An exposed β-sheet poses an awkward chemical problem for a binder: backbone groups need precisely aligned hydrogen-bond partners, while charged and greasy side chains sit side by side and call for different neighbours. This site, on a bacterial DUF1905 domain-containing protein, combined such strands with loops and a stretch of helix.

Target sequence: MKLIEWEVSEDSYQEQIIIPKEIRDLAGEEGISTEVKQKTAVEILNLNTGESYSGRLAITGTNQLYLPVEIQKMLKGSGQIRIRLL

Starting nanobody (VHH): DVQLVESGGGLVQPGGSLRLSCAASGDVSRINSMGWYRQAPGKQRELVATITKSDIPNYADSVKGRFTISRDNAKNTVYLQMNSLRPEDTAVYYCNAAVRRSRYLSDEYWGQGTLVTVSS

Structure prediction before any mutation:
Amino acid sequence: MKLIEWEVSEDSYQEQIIIPKEIRDLAGEEGISTEVKQKTAVEILNLNTGESYSGRLAITGTNQLYLPVEIQKMLKGSGQIRIRLL
Amino acid sequence: DVQLVESGGGLVQPGGSLRLSCAASGDVSRINSMGWYRQAPGKQRELVATITKSDIPNYADSVKGRFTISRDNAKNTVYLQMNSLRPEDTAVYYCNAAVRRSRYLSDEYWGQGTLVTVSS
């Protein structure tokens, strides 16, 4: 079974994270929706602390995942996260 | 190309302990993470714990403080130490591995499962 996932490294996480075009294309091939104004199921793992979030996040008009402030706090300006489409 | 073999399941009384093992074989060099999921009858499979190749653990809220995941890199084996077991922990426990295929893709592999029953 295929898992679609990528790592992001930032000094401080903003309200939105870009979904790379290759990820969107792979998601389409596997039947996972990343359509604008929809929610997509994700898992976000803080690769430094092991804290995680699993749930459905909105896709913005610029093809980005919207990060609620609670998730931004969980990331605590982390250096690395892994995002996995569910 | 990766095979996972679970062991250590069984019958245990509430409050007891059990240790599960999952040995990985085959093309193990590209394993990015391993973990445990469980499925009780009539329920969806749920995450229990995962561990990355950097030994970063993550736990479901329902098992935090009671279960510990660990890894023996030399043996390509992951363990789940389950303490303070409760009847609601009764499930088939599945080992899982994510094996990197490319920058954005991994292949997911599952074991056959090992039954854990917590009952008086």

All structures and binding outcomes here came from prediction, and none was measured. Numbering runs sequentially along each chain, without an antibody scheme. Every mutation was in the binder, and "the template" means the best design at that point.

The first mutant carried p.Asn32Leu in CDR1, where the asparagine only grazed target Glu5. It was predicted to bind far worse and could not be placed reliably on the target. Leucine cannot hydrogen-bond to a carboxylate, which may have mattered, but such a marginal contact hardly explained so large a loss.

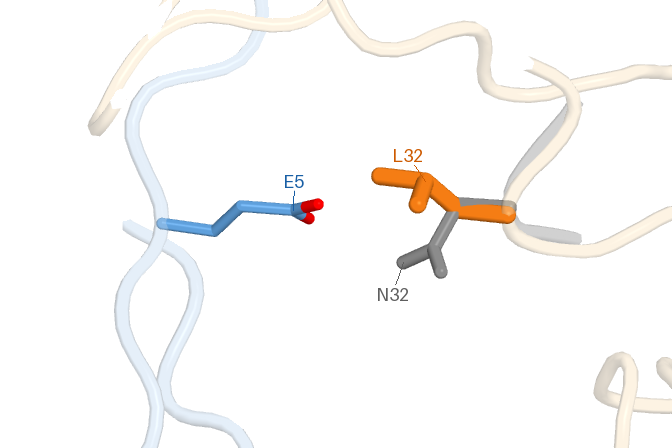
Close-up of p.Asn32Leu near target Glu5, with the old side chain gray, the new one orange and target residues blue. Throughout, dashed lines are the polar contacts of just the one model drawn; only those that persist from model to model count as bonds in the text.

In CDR3, p.Tyr104Thr, p.Leu105Ile and p.Ser106Thr came together. Tyr104 had paired its backbone with target Glu5 and rested against Trp6, Glu22 and Ile23. Leu105 lay on target Lys2, while Ser106 met target Leu3 through backbone pairing and packing, and hydrogen-bonded to Glu5. Predicted binding was far worse, with no dependable complex. Consecutive β-branched residues may have fitted poorly, or the ring may have been missed.

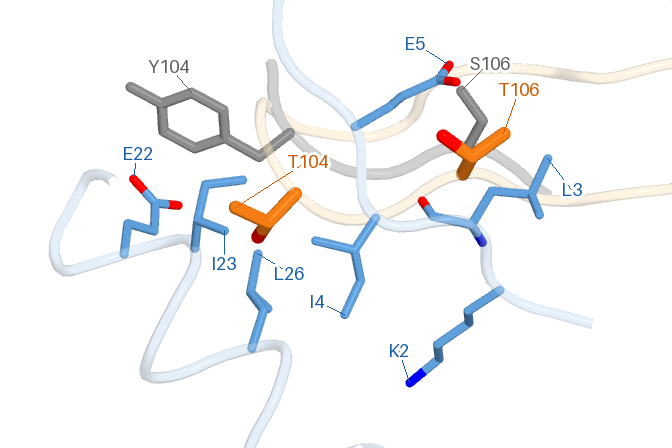
The p.Tyr104Thr and p.Ser106Thr mutations, overlaid on the template's pose, with target Lys2 to Glu5, Glu22, Ile23 and Leu26.

Next, p.Ile56His changed a CDR2 residue that skimmed target Asn46 to Gly50, and p.Tyr104Arg replaced the ring lying on target Trp6, Glu22 and Ile23. This mutant was also predicted to bind far worse, and its position was uncertain. A charge could have suited that partly hydrophobic patch badly, although neither mutation was tested alone.

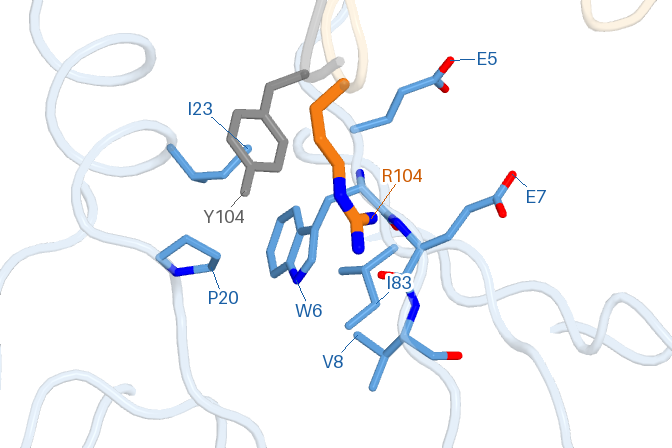
The p.Tyr104Arg mutation, overlaid on the template's pose, with target residues including Glu5, Trp6 and Ile23.

The pair p.Pro57Lys and p.Arg101Asn replaced a CDR2 proline that brushed target Gly50 and a CDR3 arginine close to target Lys2. The mutant was predicted to bind better and became the template. Lys57 lightly touched target Thr49 and Gly50, Asn101 just reached target Lys2, and binder Ser106 stopped packing against Leu3. Relief of repulsion between positive charges was a plausible reason, though removing the proline could also have helped.

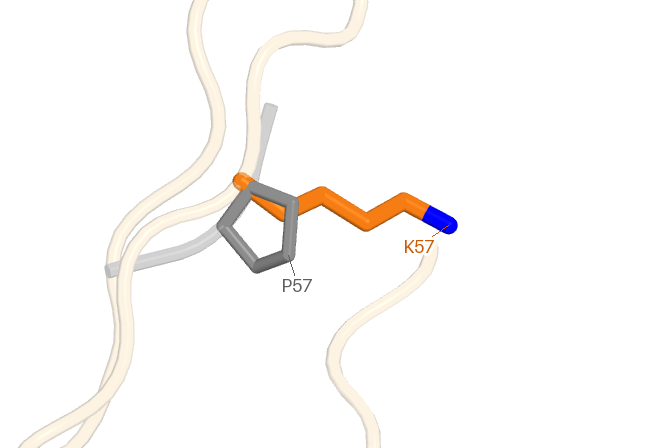
Close-up of p.Pro57Lys, with no target residue near enough to be drawn.

Within CDR2, p.Thr52Phe, p.Ile56Val and p.Tyr59Trp were combined. Thr52 had grazed target Leu45 and Leu47, Ile56 now leaned on that same Leu47, and Tyr59 had no consistent partner. The prediction was for worse binding, so the template stayed. Phe52 settled against target Leu45 and Arg82, Val56 kept the Leu47 contact, Trp59 found no steady partner, and binder Ser106 regained its packing on Leu3. These contacts did not explain the decline.

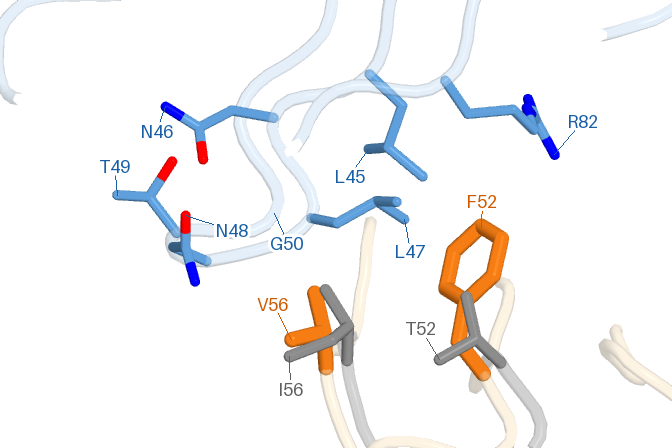
The p.Ile56Val and p.Thr52Phe mutations with target Leu45 to Gly50 and Arg82.

Another mutant joined p.Asn32Trp to p.Ser106Leu. Both old residues were beside target Glu5: Asn32 touched it faintly, and Ser106 hydrogen-bonded to it while pairing with the Leu3 backbone. Binding was predicted to be far worse, and no trustworthy arrangement emerged. Enlarging both neighbours of Glu5 may have been too much in this particular template, but there were no reliable contacts to confirm that.

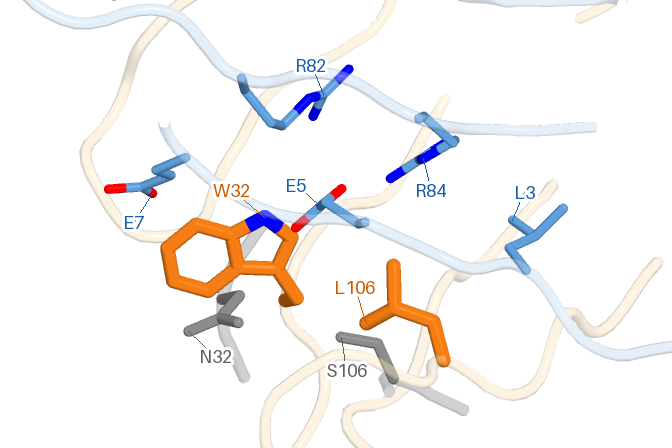
The p.Ser106Leu and p.Asn32Trp mutations with target Leu3, Glu5, Glu7, Arg82 and Arg84.

Then came p.Asn58His with p.Tyr104Phe. Asn58, in CDR2, had lain against target Leu45 and hydrogen-bonded to Ser52, while the Tyr104 contacts included target Trp6, Glu22, Ile23 and Leu26. The mutant was predicted to bind far worse, without a settled placement. Phenylalanine kept the ring, so the lost hydroxyl, the bulkier residue at 58, or both could have been responsible.

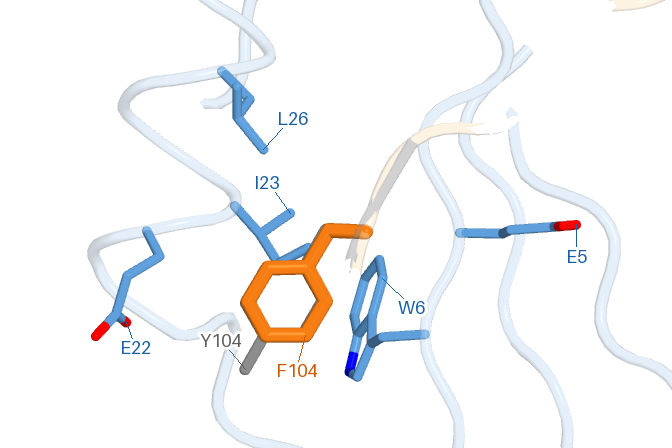
The p.Tyr104Phe mutation with target Glu5, Trp6, Glu22, Ile23 and Leu26.

The combination p.Ile56Thr, p.Asn58Ser and p.Ser106Leu altered the residues touching, respectively, target Leu47, Leu45 and Ser52, and Leu3 and Glu5. It was predicted to bind better, and all three were carried forward. Thr56 contacted target Leu45 and Leu47, and Ser58 hydrogen-bonded to target Ser52 and the Gly50 backbone. Leu106 retained the backbone pairing and lay across target Leu3 and Glu5.

Elsewhere, binder Asn32, Ser33 and Tyr37 gained hydrogen bonds to target Glu5, Arg84 and Glu43, respectively, while binder Leu105 lost contact with Ile4. A small polar residue at 58 and more hydrocarbon at 106 may together have seated the nanobody more snugly.

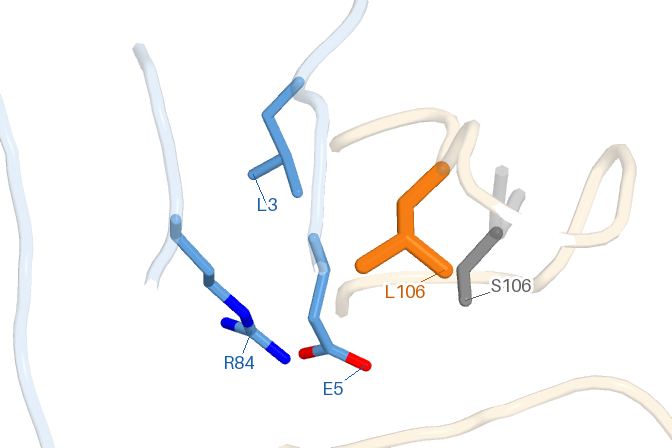
The p.Ser106Leu mutation with target Leu3, Glu5 and Arg84.

On this template, p.Ser33Leu removed the CDR1 hydroxyl bonded to target Arg84, and p.Glu108Asp shortened a CDR3 residue that paired with the target Met1 backbone and lay along Met1 and Leu3. Far worse binding was predicted, with no convincing complex. Either the lost hydrogen bond or the reduced reach might have caused it.

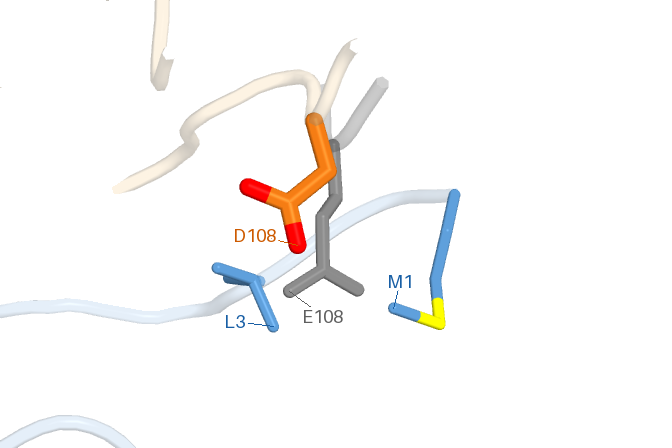
The p.Glu108Asp mutation with target Met1 and Leu3.

The single reversion p.Ser58Asn replaced the serine bonded to target Gly50 and Ser52. It was predicted to bind worse. Asparagine rested on target Leu45 but made neither hydrogen bond, suggesting that the smaller serine fitted here more easily and had contributed to the earlier gain.

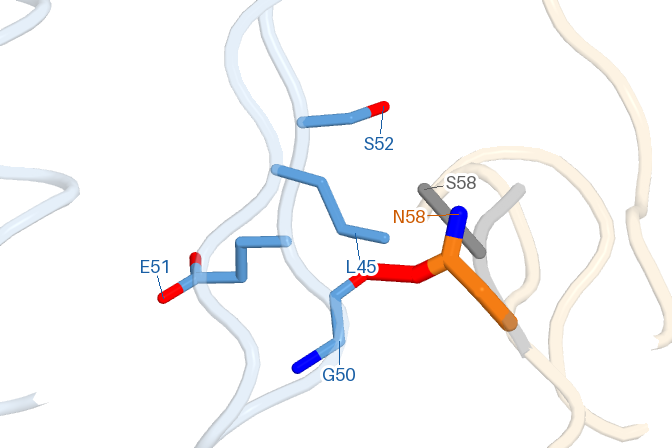
The p.Ser58Asn mutation with target Leu45, Gly50, Glu51 and Ser52.

Aromatic rings were introduced by p.Ser33Tyr and p.Leu106Trp, where serine had bonded to target Arg84 and leucine had covered target Leu3 and Glu5. The mutant was predicted to bind far worse and had no reliable orientation. Crowding at either position was a reasonable guess.

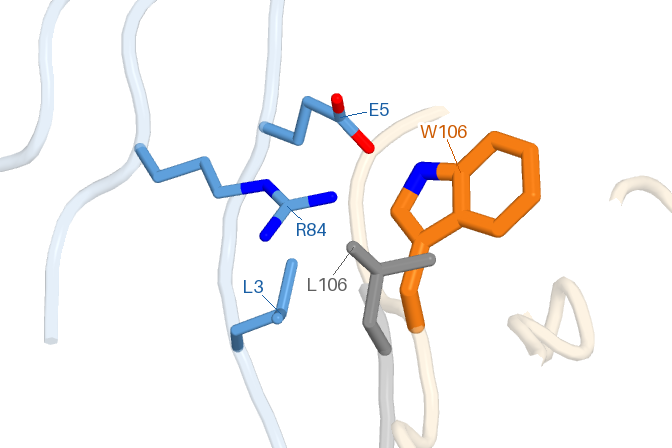
The p.Leu106Trp mutation with target Leu3, Glu5 and Arg84.

By itself, p.Ser33Gln put a longer polar side chain in place of the serine bonded to target Arg84. Predicted binding was worse. Gln33 hydrogen-bonded to target Arg82 instead, and binder Asn32 lost its bond to Glu5. Polarity alone apparently did not suffice, and the serine's short reach probably mattered.

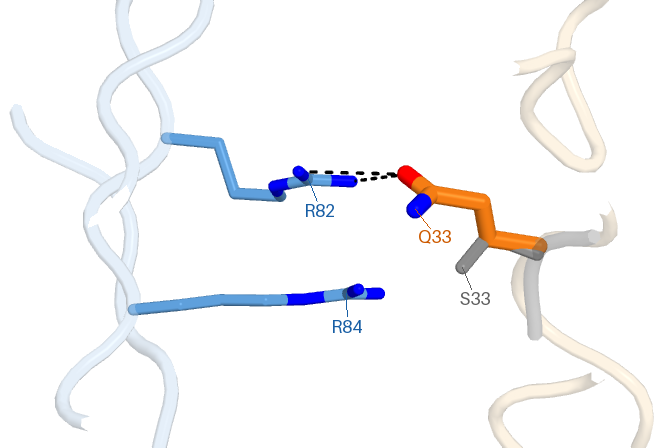
The p.Ser33Gln mutation with target Arg82 and Arg84.

The next mutant carried p.Ser58Glu, p.Arg100Asn and p.Tyr104His. Ser58 had bonded to target Gly50 and Ser52, Arg100 in CDR3 had formed a salt bridge with target Glu5, and Tyr104 had occupied the patch around target Trp6. It was predicted to bind far worse, leaving no interpretable interface. A longer residue at 58, a lost charge pair and a smaller ring were all possible causes.

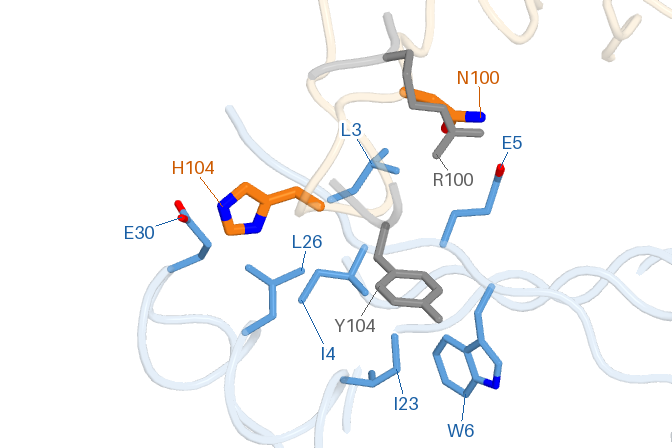
The p.Tyr104His and p.Arg100Asn mutations, overlaid on the template's pose, with target Leu3 to Trp6, Ile23, Leu26 and Glu30.

Then p.Tyr59Trp was tried alone, at a position still lacking a steady target contact. The mutant was predicted to bind better and took over as template. Trp59 lay against target Thr49 and Gly50, and its backbone paired with those of Gly50 and Ser52. In the binder framework, Tyr37 gained packing against target Glu43, and Leu47 made a backbone hydrogen bond to target Ser54. Binder Ser58 exchanged its hydrogen bonds for contact with target Leu45, and Asn32 lost its bond to target Glu5.

The larger ring probably helped align CDR2 along the target strand. It had found no such seat in the earlier triple mutant, so its benefit seemed to depend on the surrounding residues.

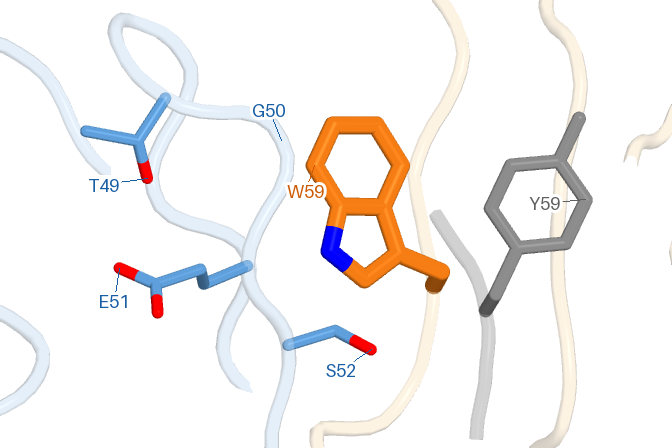
The p.Tyr59Trp mutation with target Thr49, Gly50, Glu51 and Ser52.

The mutations p.Asn32Trp and p.Thr52Phe were then paired. Asn32 had only skimmed target Glu5 and Arg84, and Thr52 had scarcely reached target Arg82. Better binding was predicted, and both were kept. Trp32 packed against and hydrogen-bonded to target Glu5, while Phe52 covered target Leu45 and Arg82.

The rings likely filled loosely occupied space, and tryptophan, unlike leucine at 32, offered a hydrogen-bond donor. Their separate contributions were unknown, and each had appeared in an unsuccessful combination on an earlier template.

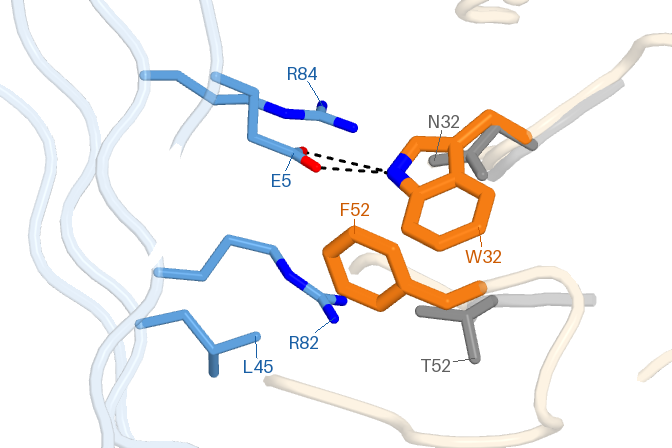
The p.Thr52Phe and p.Asn32Trp mutations with target Glu5, Leu45, Arg82 and Arg84.

Another triple comprised p.Phe52Tyr, p.Asn101Phe and p.Tyr104Lys. Phe52 had covered target Leu45 and Arg82, Asn101 had brushed target Lys2, and Tyr104 had sat on target Trp6, Glu22 and Ile23. The mutant was predicted to bind far worse and could not be positioned with confidence. Loss of Tyr104 was again a suspect, although the accompanying mutations prevented a firm assignment.

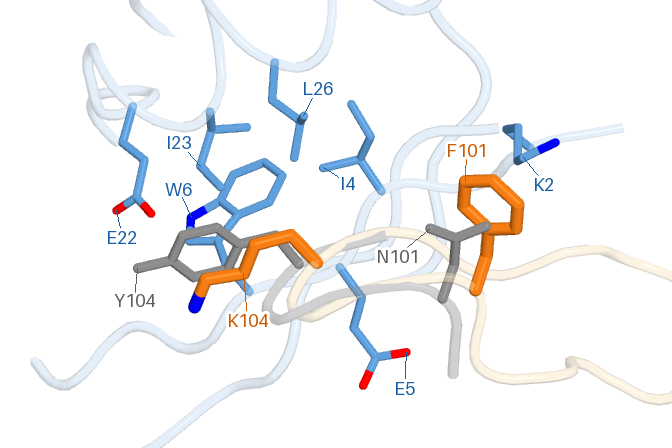
The p.Tyr104Lys and p.Asn101Phe mutations with target residues including Lys2, Trp6, Glu22 and Ile23.

With p.Phe52Pro, p.Ser58Asn and p.Leu106Phe, the residues replaced were the ring on target Leu45 and Arg82, the serine beside Leu45, and the leucine over target Leu3 and Glu5. Binding was predicted to be worse, and the nanobody shifted. Pro52 and Asn58 had no steady partners, whereas Phe106 preserved the leucine's contacts. Binder Trp59 moved from target Thr49 and Gly50 to Leu47, losing its backbone bond to Gly50, and binder Tyr37 gained a hydrogen bond to Arg84. A loosened CDR2 seemed the likeliest explanation.

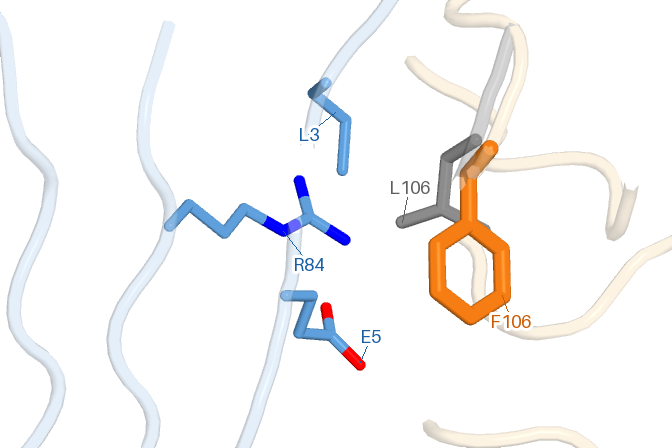
The p.Leu106Phe mutation with target Leu3, Glu5 and Arg84.

The best design overall carried p.Asn32Trp, p.Thr52Phe, p.Ile56Thr, p.Pro57Lys, p.Asn58Ser, p.Tyr59Trp, p.Arg101Asn and p.Ser106Leu. It was predicted to bind far better than the starting nanobody, with a confidently modelled interface.

Final sequence: DVQLVESGGGLVQPGGSLRLSCAASGDVSRIWSMGWYRQAPGKQRELVATIFKSDTKSWADSVKGRFTISRDNAKNTVYLQMNSLRPEDTAVYYCNAAVRNSRYLLDEYWGQGTLVTVSS

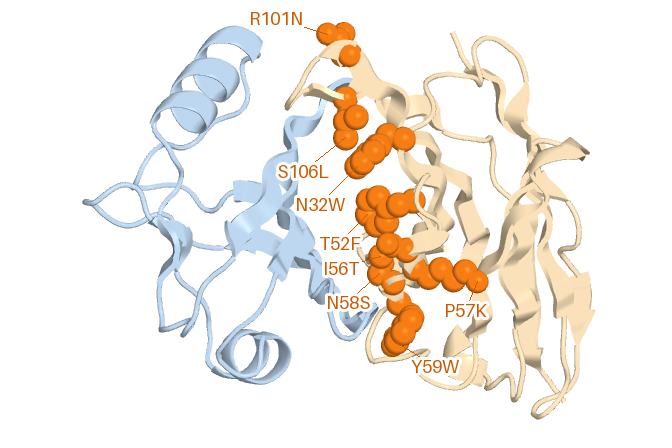
The whole final complex, with the target pale blue, the binder pale orange and side chains that differ from the start as orange spheres.

For this target, the predictions favored backbone pairing in two regions: binder positions 104, 106 and 108 along target Glu5, Leu3 and Met1, and binder position 59 along target Gly50 and Ser52. Around that pairing they favored tyrosine at 104 against Trp6 and the helix, leucine at 106, and tryptophan at 59. With those in place, tryptophan at 32 and phenylalanine at 52 jointly suited target Glu5, Leu45 and Arg82, while 33 and 58 did best as small, polar serines. Supporting contacts came from binder Tyr37 on target Glu43, and from salt bridges joining binder Lys64 and Asp107 to target Glu51 and Lys2.

The predictions argued against enlarging 33 or 58, against leucine at 32 and, more tentatively, against a positive charge at 101 beside target Lys2. Every mutant lacking Tyr104 was predicted to bind far worse, though it was never changed alone. Large rings at 32, 52 and 59 were favored only in some combinations, so they are best judged together with their neighbours.